# Reading a Binder Interface on a CYTH Domain

The target is a CYTH domain-containing protein from a Planctomycetota bacterium. CYTH domains are best known for binding and processing phosphate-rich molecules. The binder is a 78-residue miniprotein made of helices. All structures and outcomes here are computed predictions of interface quality; no experiment stands behind them.

Target sequence: MEATTSHIEAEIKFQAPGPQALAQMPEILHDLKLAVHDSGHRILVDCYFDTADQAIRQSGWALRFRSGESSDGSMVRTLKALVPADHRGISKREEQEEIVPAPDSEWEGKALLETFKVFQDRWWWRASNDRLEVEASYDFVQWRKADAEREVTLCDDDFAIEIELKSGESSDLAAIATSFAAHTSWQPALWSKFSRGLEL

Starting binder sequence: MSEEERLILLSTLMDILYKAYNNGYSEEEIEKIFEIVMKMLEIMYEEGIITKEELERRKRFAKSIYEYYKESQKRKNQ

Predicted complex (target, then binder):
């Protein structure tokens, strides 16, 4: 049994203007004096769950089961605090994570129902300067729901940039947010993947 | 084909084009790769693997990367 971990996720989110932003990312990171030392591409499938009466959301949390982070087919169960980002797109949210073989069937005696899926085509870079280390990502994001015939139907899509603090201080991350905004003129994301999924 | 397998195939096609661009392949090589990606997407649609909506989304994605490459080459050649 994998141990449950709890941590604070500090990140910045921007609205990417379109697919060409993926090609721009290495140059942007270089211009911001963030030295890239690793990079890759992964596919993430996030399945969000709640009870029929939305008990988890009403308690201030989002529950998801993510696949695509490990090669052995295991999933990561994530309980993420619903804390809004600030005006710069910066958020700090508690996350509780556990590696599981499959989604839970119940929450406190109530059936868990899948509400929507988020498919993410993610390109990522690990980058640092003398003050912090981040993981930047470009996400092609697709919100999907199953119809009555169990066909997964695309409901919405968008593009996002995330910059997650891996080590260092939140104040240094905020400085990166300011520089990124000034350099690109791209807008802080006013949405979360969870909040967009609730509107489907 | 499962939903996840379909996503993996689509994502891989996008990544192949991005990596060709990012790794400095020649203009001729990138054009050939772009044509192969576009043809593969059409085949997936013709075989019923993806919907028309998914085809159009992925074609726009691929075209945006390819056109950005062409514009960046023009800037470097001036």
């Amino acid at each position: 049994m994998e141990a449950t971990t709890s941590h604070i996720e500090a990140e910045i989110k921007f609205q990417a203007p379109g697919p060409q932003a993926l090609a721009q990312m290495p140059e942007i990171l270089h211009d911001l004096k963030l030295a890239v030392h690793d990079s890759g591409h992964r596919i993430l499938v996030d399945c969000y769950f709640d009870t029929a009466d939305q008990a988890i959301r009403q308690s201030g949390w989002a529950l998801r089961f993510r696949s695509g982070e490990s090669s052995d087919g295991s999933m990561v169960r994530t309980l993420k605090a619903l804390v809004p980002a600030d005006h710069r797109g910066i958020s700090k949210r508690e996350e509780q994570e556990e590696i599981v073989p499959a989604p839970d069937s119940e929450w406190e005696g109530k059936a868990l129902l899948e509400t929507f899926k988020v498919f993410q085509d993610r390109w990522w870079w690990r980058a640092s300067n003398d003050r912090l280390e981040v993981e930047a990502s470009y996400d092609f994001v697709q919100w999907r729901k199953a119809d009555a015939e169990r066909e997964v139907t695309l409901c919405d899509d968008d593009f996002a940039i995330e910059i997650e603090l891996k080590s260092g201080e939140s104040s240094d991350l905020a400085a990166i947010a300011t520089s990124f905004a000034a350099h690109t003129s791209w807008q802080p994301a006013l949405w979360s993947k969870f909040s967009r999924g609730l509107e489907l | 084909m499962s939903e996840e397998e379909r996503l993996i195939l689509l994502s891989t096609l996008m990544d192949i084009l991005y990596k060709a661009y990012n790794n400095g392949y020649s203009e001729e090589e990138i054009e050939k790769i772009f044509e192969i990606v576009m043809k593969m997407l059409e085949i997936m649609y013709e075989e019923g693997i993806i919907t028309k909506e998914e085809l159009e989304r992925r074609k726009r994605f691929a075209k945006s990367i390819y056109e950005y490459y062409k514009e960046s080459q023009k800037r470097k050649n001036q």

The site on the target combines a helical patch (P19, Q20, L22, A23, Q24, E27) with a broad strand surface. The strands offer greasy and aromatic side chains (I43, V45, F119, W123, F140, F159) interspersed with charged ones (D121, R144, D157). The starting binder, our first template, meets this surface with helices 1 and 3. On helix 1, L7, S11, M14, D15 and Y18 face the strands. On helix 3, R57 and R58 supply positive charge, F61 fills a hydrophobic pocket, and I65 and Y68 reach the target's helical patch.

Each step below mutates the current template, which is replaced only when a variant is predicted to be better.

## Step 1: L7→I + R58→L

Here's my read on L7→I + R58→L: probably a large loss in affinity, so the template stayed. In the template, binder L7 on helix 1 rested against target I43 and F119, while R58 on helix 3 paired with D121 and lay along F140. The model could not place the double mutant reliably, so its new contacts are unknown. A likely factor is that leucine at 58 cannot replace the positive charge facing D121.

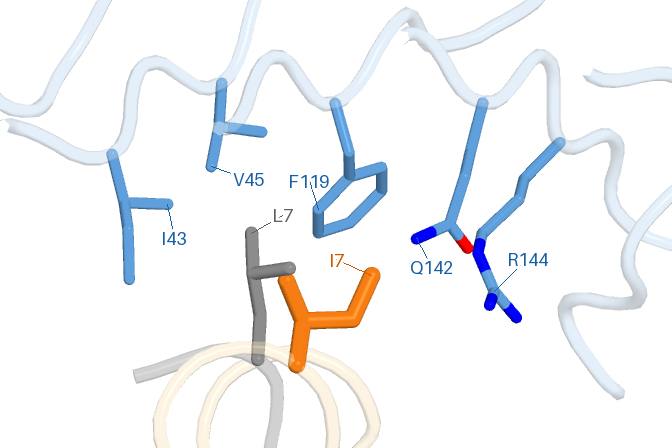
L7→I near target residues I43, V45, F119, Q142 and R144, with the old side chain in gray, the new one in orange and the target in blue. These views use one predicted model apiece and draw its polar contacts as dashes; some don't hold up in repeat predictions, and the text doesn't count them.

## Step 2: E3→Q + Y21→Q

E3→Q + Y21→Q, standing against the template, was predicted to underperform it by a wide margin, and the template was kept. Both positions are on helix 1. E3 had touched F119 and V152; Q3 instead made a hydrogen bond to the backbone of A148. Y21 had covered A23, and Q21 held no lasting contact. Binder I65 also lost its contact with L22. The polar glutamine at 21 probably suited the greasy A23 less well than tyrosine did.

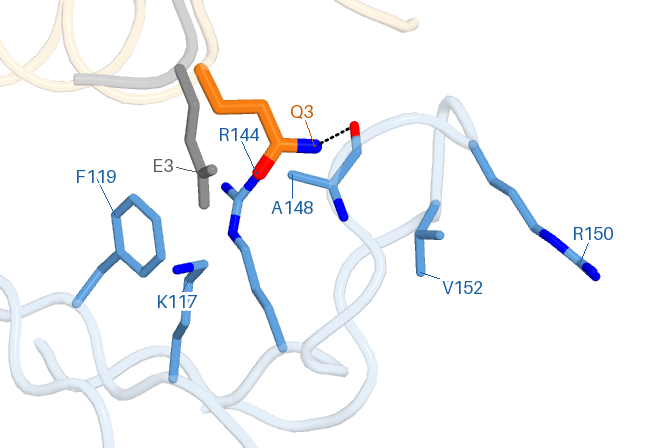
E3→Q near target residues K117, F119, R144, A148, R150 and V152.

## Step 3: L7→I + Y18→L + I65→A

For the binder in complex with the target, the L7→I + Y18→L + I65→A variant was predicted to be a strongly affinity-reducing change. The template did not move. L7 had covered I43 and F119, Y18 had sat against L22 and W123, and I65 on helix 3 had also touched L22. No dependable complex was modelled for the mutant. The set probably cost hydrophobic contact, since alanine is much smaller than isoleucine and leucine lacks tyrosine's ring.

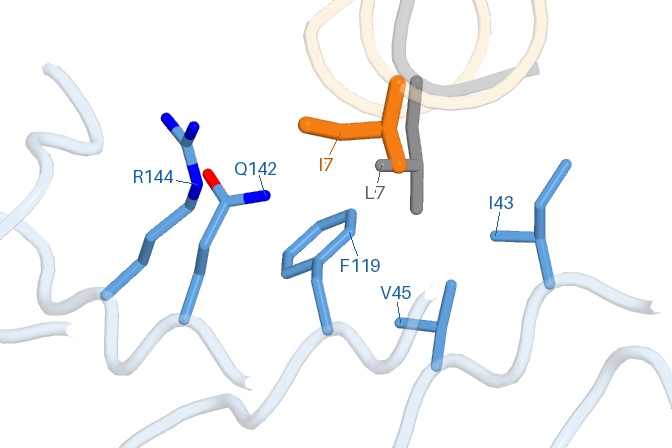
L7→I near target residues I43, V45, F119, Q142 and R144.

## Step 4: Y18→F + R57→E + R58→M

Here's my read on Y18→F + R57→E + R58→M: probably a large loss in affinity, leaving the template in place. Y18 had contacted L22 and W123. On helix 3, R57 had paired with D157 and R58 with D121. The modelled pose was too uncertain to read new contacts from. The plainest suspect is charge: glutamate at 57 would put a negative group near the negative D157, and methionine at 58 has no charge to offer D121.

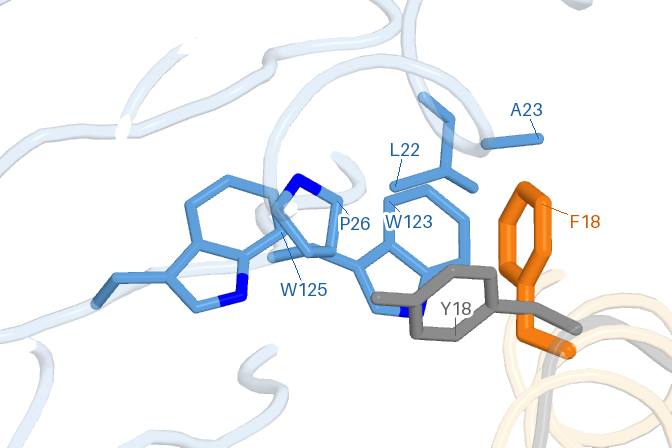
Y18→F laid onto the earlier design's pose, near target residues L22, A23, P26, W123 and W125.

## Step 5: D15→N + E35→K + R57→F

D15→N + E35→K + R57→F, standing against the template, was predicted to underperform it, though not drastically, and the template was retained. N15 on helix 1 kept everything D15 had: contact with H41 and W123, and the hydrogen bond to W123. Position 35, on helix 2, had no steady target contact before or after. F57 on helix 3 traded the D157 salt bridge for contact with F140 and F159. Elsewhere, R75 gained a salt bridge with E27, but E54 lost its own with R144. The lost charge pairing at 57 is the likeliest reason for the drop.

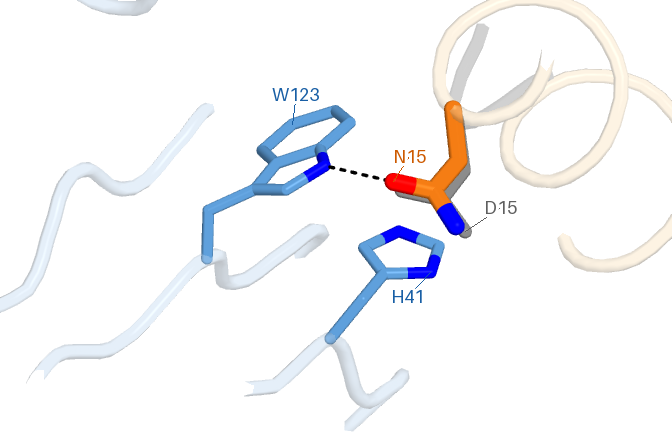
D15→N near target residues H41 and W123.

## Step 6: L7→M + F61→M

For the binder in complex with the target, the L7→M + F61→M variant was predicted to be an affinity-neutral change. A tie does not replace the template. M7 left I43 but kept F119 and added D121 and Q142. F61, on helix 3, had filled a pocket lined by P19, L22, W123, Y138, F140 and F159; M61 kept only P19, W123 and Y138. Y18 gained a hydrogen bond to W125, while I65 lost L22. Methionine is hydrophobic and flexible, which may be why the losses and gains roughly balanced.

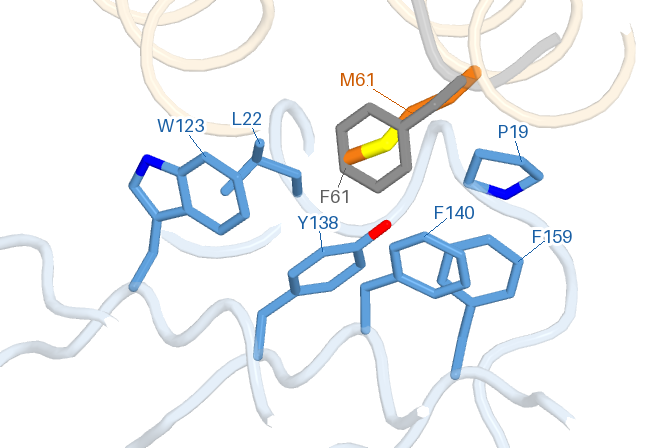
F61→M near target residues P19, L22, W123, Y138, F140 and F159.

## Step 7: S11→H + R57→N + R60→Y

Here's my read on S11→H + R57→N + R60→Y: probably a large loss in affinity, with no change of template. S11 on helix 1 had touched I43 and hydrogen-bonded to D121. R57 had paired with D157, and R60, also on helix 3, had only grazed P19. The mutant's placement could not be trusted. Asparagine at 57 is neutral, so the attraction to D157 would be weakened, which may explain part of the result.

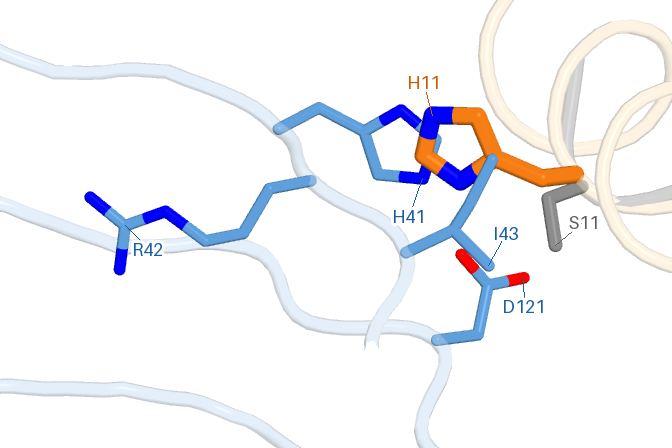
S11→H laid onto the earlier design's pose, near target residues H41, R42, I43 and D121.

## Step 8: D15→L + Y18→I + Y21→I

D15→L + Y18→I + Y21→I, standing against the template, was predicted to fall far short of it, so the template carried on. All three positions are on helix 1. D15 had touched H41 and W123 and hydrogen-bonded to W123, Y18 had covered L22 and W123, and Y21 had covered A23. The model settled on no credible pose. Leucine's side chain cannot form the hydrogen bond that D15 made, a plausible contributor alongside the loss of two aromatic rings.

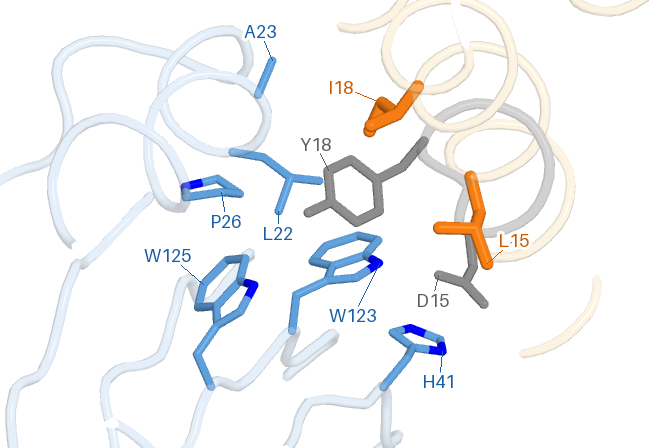
Y18→I and D15→L near target residues L22, A23, P26, H41, W123 and W125.

## Step 9: M14→R + S64→I + I65→F

For the binder in complex with the target, the M14→R + S64→I + I65→F variant was predicted to be a strongly affinity-reducing change, and the template held. M14 on helix 1 had lain against W123. On helix 3, S64 had met P19 and I65 had met L22. No reliable new contacts could be read. Arginine at 14 puts a charge where a hydrophobic side chain had been, which is a reasonable suspect, but the three mutations cannot be separated.

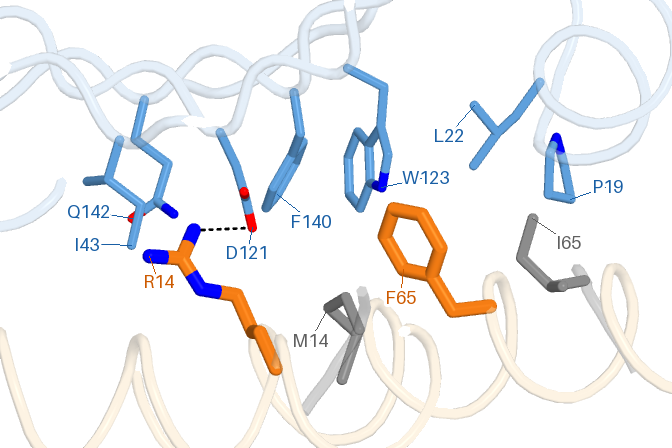
M14→R and I65→F near target residues P19, L22, I43, D121, W123, F140 and Q142.

## Step 10: S11→H + S64→I + Y68→L

Here's my read on S11→H + S64→I + Y68→L: probably a large loss in affinity; the template remained. S11 had contacted I43 and D121, S64 had met P19, and Y68 near the end of helix 3 had covered Q20, A23 and Q24. Again the modelled complex was not dependable. Histidine is much bulkier than serine, so crowding at 11 is possible.

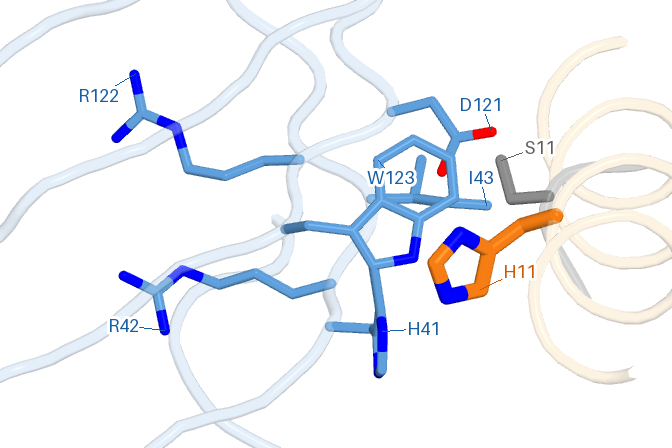
S11→H near target residues H41, R42, I43, D121, R122 and W123.

## Step 11: S11→Q + Y21→M + R58→T

S11→Q + Y21→M + R58→T, standing against the template, was predicted to underperform it by a wide margin, and the template was unchanged. S11 had hydrogen-bonded to D121, and R58 had formed a salt bridge with that same residue from helix 3. Y21 had covered A23. The mutant's pose was unclear. Threonine is uncharged, so losing the ionic partner of D121 is a likely part of the cost.

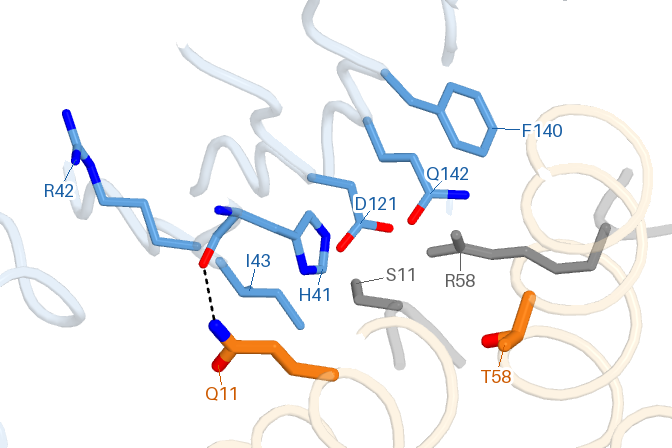
S11→Q and R58→T near target residues H41, R42, I43, D121, F140 and Q142.

## Step 12: S11→Q + I65→V + Y68→F

For the binder in complex with the target, the S11→Q + I65→V + Y68→F variant was predicted to be a strongly affinity-reducing change. The template stood. S11 had touched I43 and D121, I65 had touched L22, and Y68 had covered Q20, A23 and Q24. With no trustworthy pose, the contacts cannot explain the result. The mutations at 65 and 68 are mild, so the larger glutamine at 11 may matter most, but that is only a guess.

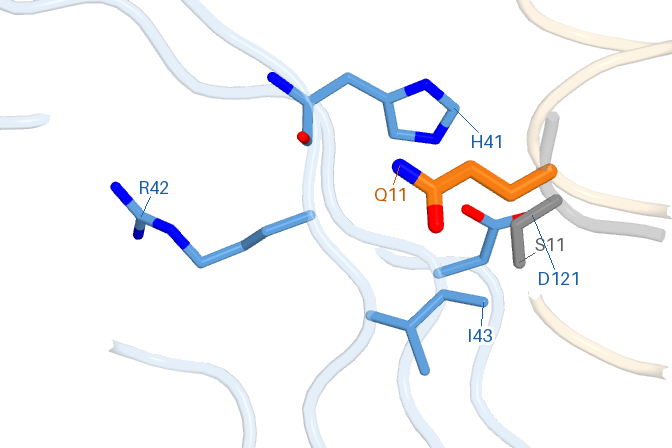
S11→Q near target residues H41, R42, I43 and D121.

## Step 13: E3→I + D15→E + F61→M

Here's my read on E3→I + D15→E + F61→M: probably a large loss in affinity, and the template was not replaced. This time the pose was readable. I3 kept F119 and V152 and added R144. E15 touched and hydrogen-bonded to H41 but lost W123. M61 kept P19 and W123 and lost the rest of its pocket, and L7 lost I43. Aspartate's shorter side chain may simply fit better at 15, where the longer glutamate gave up W123.

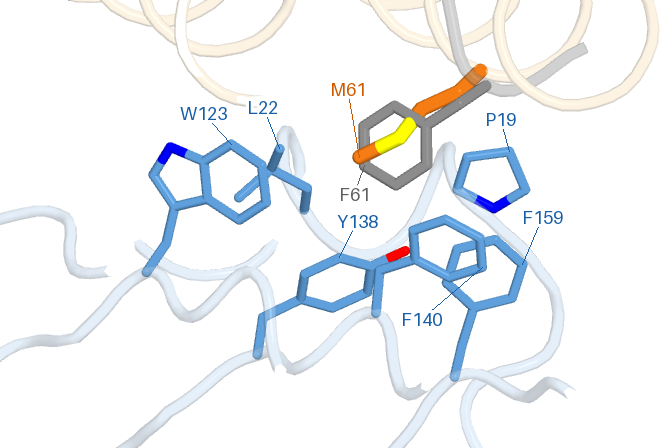
F61→M near target residues P19, L22, W123, Y138, F140 and F159.

## Step 14: L7→V + M14→T + Y68→G

L7→V + M14→T + Y68→G, standing against the template, was predicted to underperform it by a wide margin, so the template survived. V7 kept F119 but lost I43. T14 still rested on W123. G68 only brushed A23, where Y68 had also covered Q20 and Q24. All three replacements are smaller, so the likely cost is hydrophobic contact area, without a clear culprit.

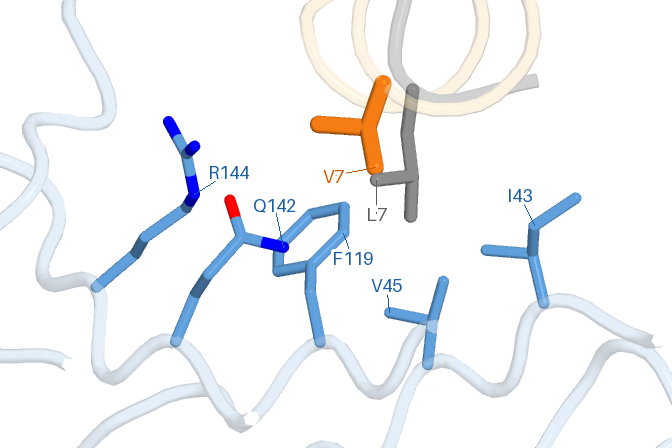
L7→V near target residues I43, V45, F119, Q142 and R144.

## Step 15: E4→I + R57→Y

For the binder in complex with the target, the E4→I + R57→Y variant was predicted to be an affinity-reducing change, of moderate size, and the template stayed put. E4 on helix 1 had barely met S67; I4 gained F119. Y57 reached F140 and kept a hydrogen bond to D157, but lost the salt bridge and L154. I65 also let go of L22. Tyrosine is neutral, so it probably could not make up for arginine's charge beside D157.

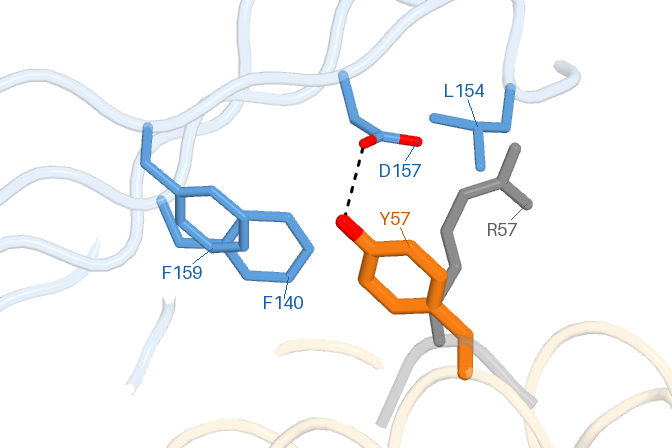
R57→Y near target residues F140, L154, D157 and F159.

## Step 16: L7→F + S11→G

Here's my read on L7→F + S11→G: probably a gain in affinity, and this variant became the new template. F7 kept I43 and F119 and extended to Q120, D121 and Q142. G11 gave up the hydrogen bond to D121 and only skimmed H41, I43, D121 and W123. The larger aromatic ring at 7 probably buried more surface. Glycine at 11 may have helped by making room, but the two mutations were not tested apart.

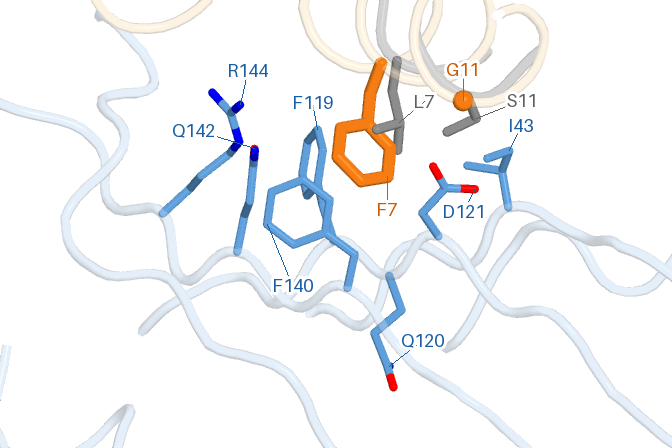
L7→F and S11→G near target residues I43, F119, Q120, D121, F140, Q142 and R144.

## Step 17: R58→N + S64→M

R58→N + S64→M, standing against the new template, was predicted to underperform it, so the F7 and G11 design stayed. N58 held no steady contact, losing both the D121 salt bridge and F140. M64 still met P19, as S64 had. F7 gained F140, but F61 lost it, Y21 lost A23 and Y68 lost Q20. The missing positive charge at 58 is the most likely cause.

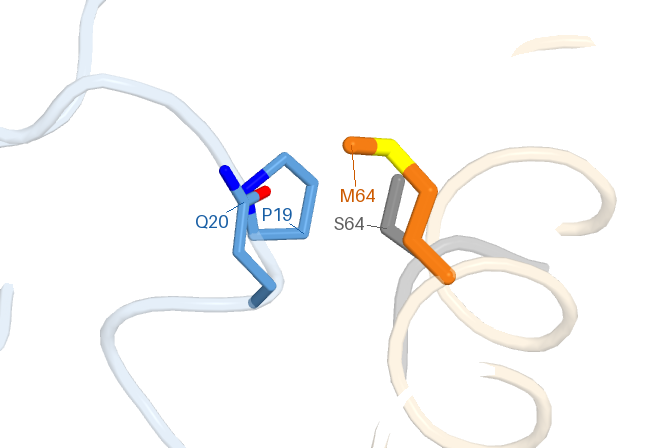
S64→M near target residues P19 and Q20.

## Step 18: T12→N + I65→L + Y68→G

For the binder in complex with the target, the T12→N + I65→L + Y68→G variant was predicted to be an affinity-enhancing change, and it became the template. N12 on helix 1 merely grazed H41 and I43. L65 settled against L22 and A23, which I65 had hardly engaged. G68 gave up most of Y68's contacts, including a hydrogen bond to E27, but R75 now formed a salt bridge with E27 and S64 hydrogen-bonded to Q20. Y21 lost A23, and F61 lost Y138. Leucine's firmer hydrophobic contact probably helped, though the shares of the three mutations are unknown.

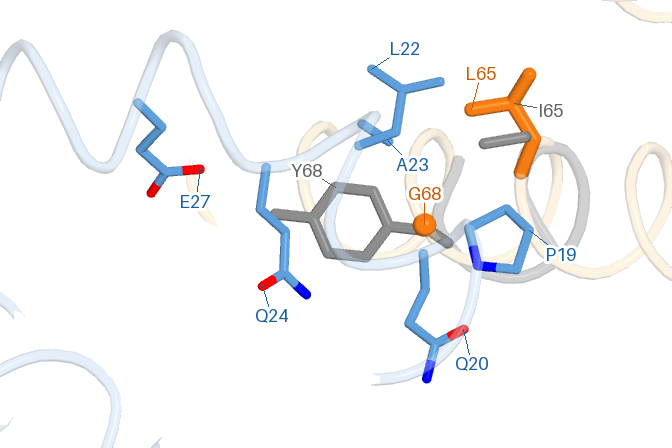
Y68→G and I65→L near target residues P19, Q20, L22, A23, Q24 and E27.

## The final design

The step 18 variant is the best overall, predicted to be far better than the starting binder. It carries L7→F, S11→G, T12→N, I65→L and Y68→G.

Final binder sequence: MSEEERFILLGNLMDILYKAYNNGYSEEEIEKIFEIVMKMLEIMYEEGIITKEELERRKRFAKSLYEGYKESQKRKNQ

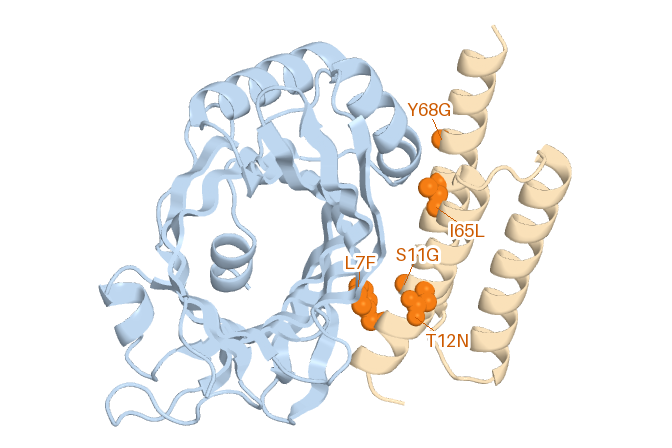
The whole final complex, with the target in pale blue, the binder in pale orange and the side chains that differ from the start as orange spheres.

## What this target wants from a binder

The predictions favor a binder that meets the strand surface with a large hydrophobic side chain at 7. Phenylalanine there came with a gain and methionine with a tie, while isoleucine and valine appeared only in losing sets. Position 11 seems to want something small: glycine was in a winning pair, whereas histidine and glutamine never were.

Positive charge is favored at 57 and 58, facing D157 and D121. Every replacement tried at either position came with a predicted loss, always in company. Aspartate at 15 and tyrosine at 18 are also worth keeping, since no set that changed them gained. Asparagine at 15 did preserve the contacts, so the charge there may not be essential.

Against the helical patch, leucine at 65 looks best, and alanine, valine and phenylalanine all came with losses. Phenylalanine at 61 fills its pocket most fully, although methionine was tolerated once. Position 68 is less settled: glycine appeared in one losing set and one winning set, so tyrosine is not strictly needed when neighbors such as S64 and R75 engage Q20 and E27.

What to avoid is removing charge opposite D121 or D157, adding bulk at 11, or shrinking the hydrophobic contacts at 7 and 65. Most mutations were tested in groups, so these remain leads to test one at a time.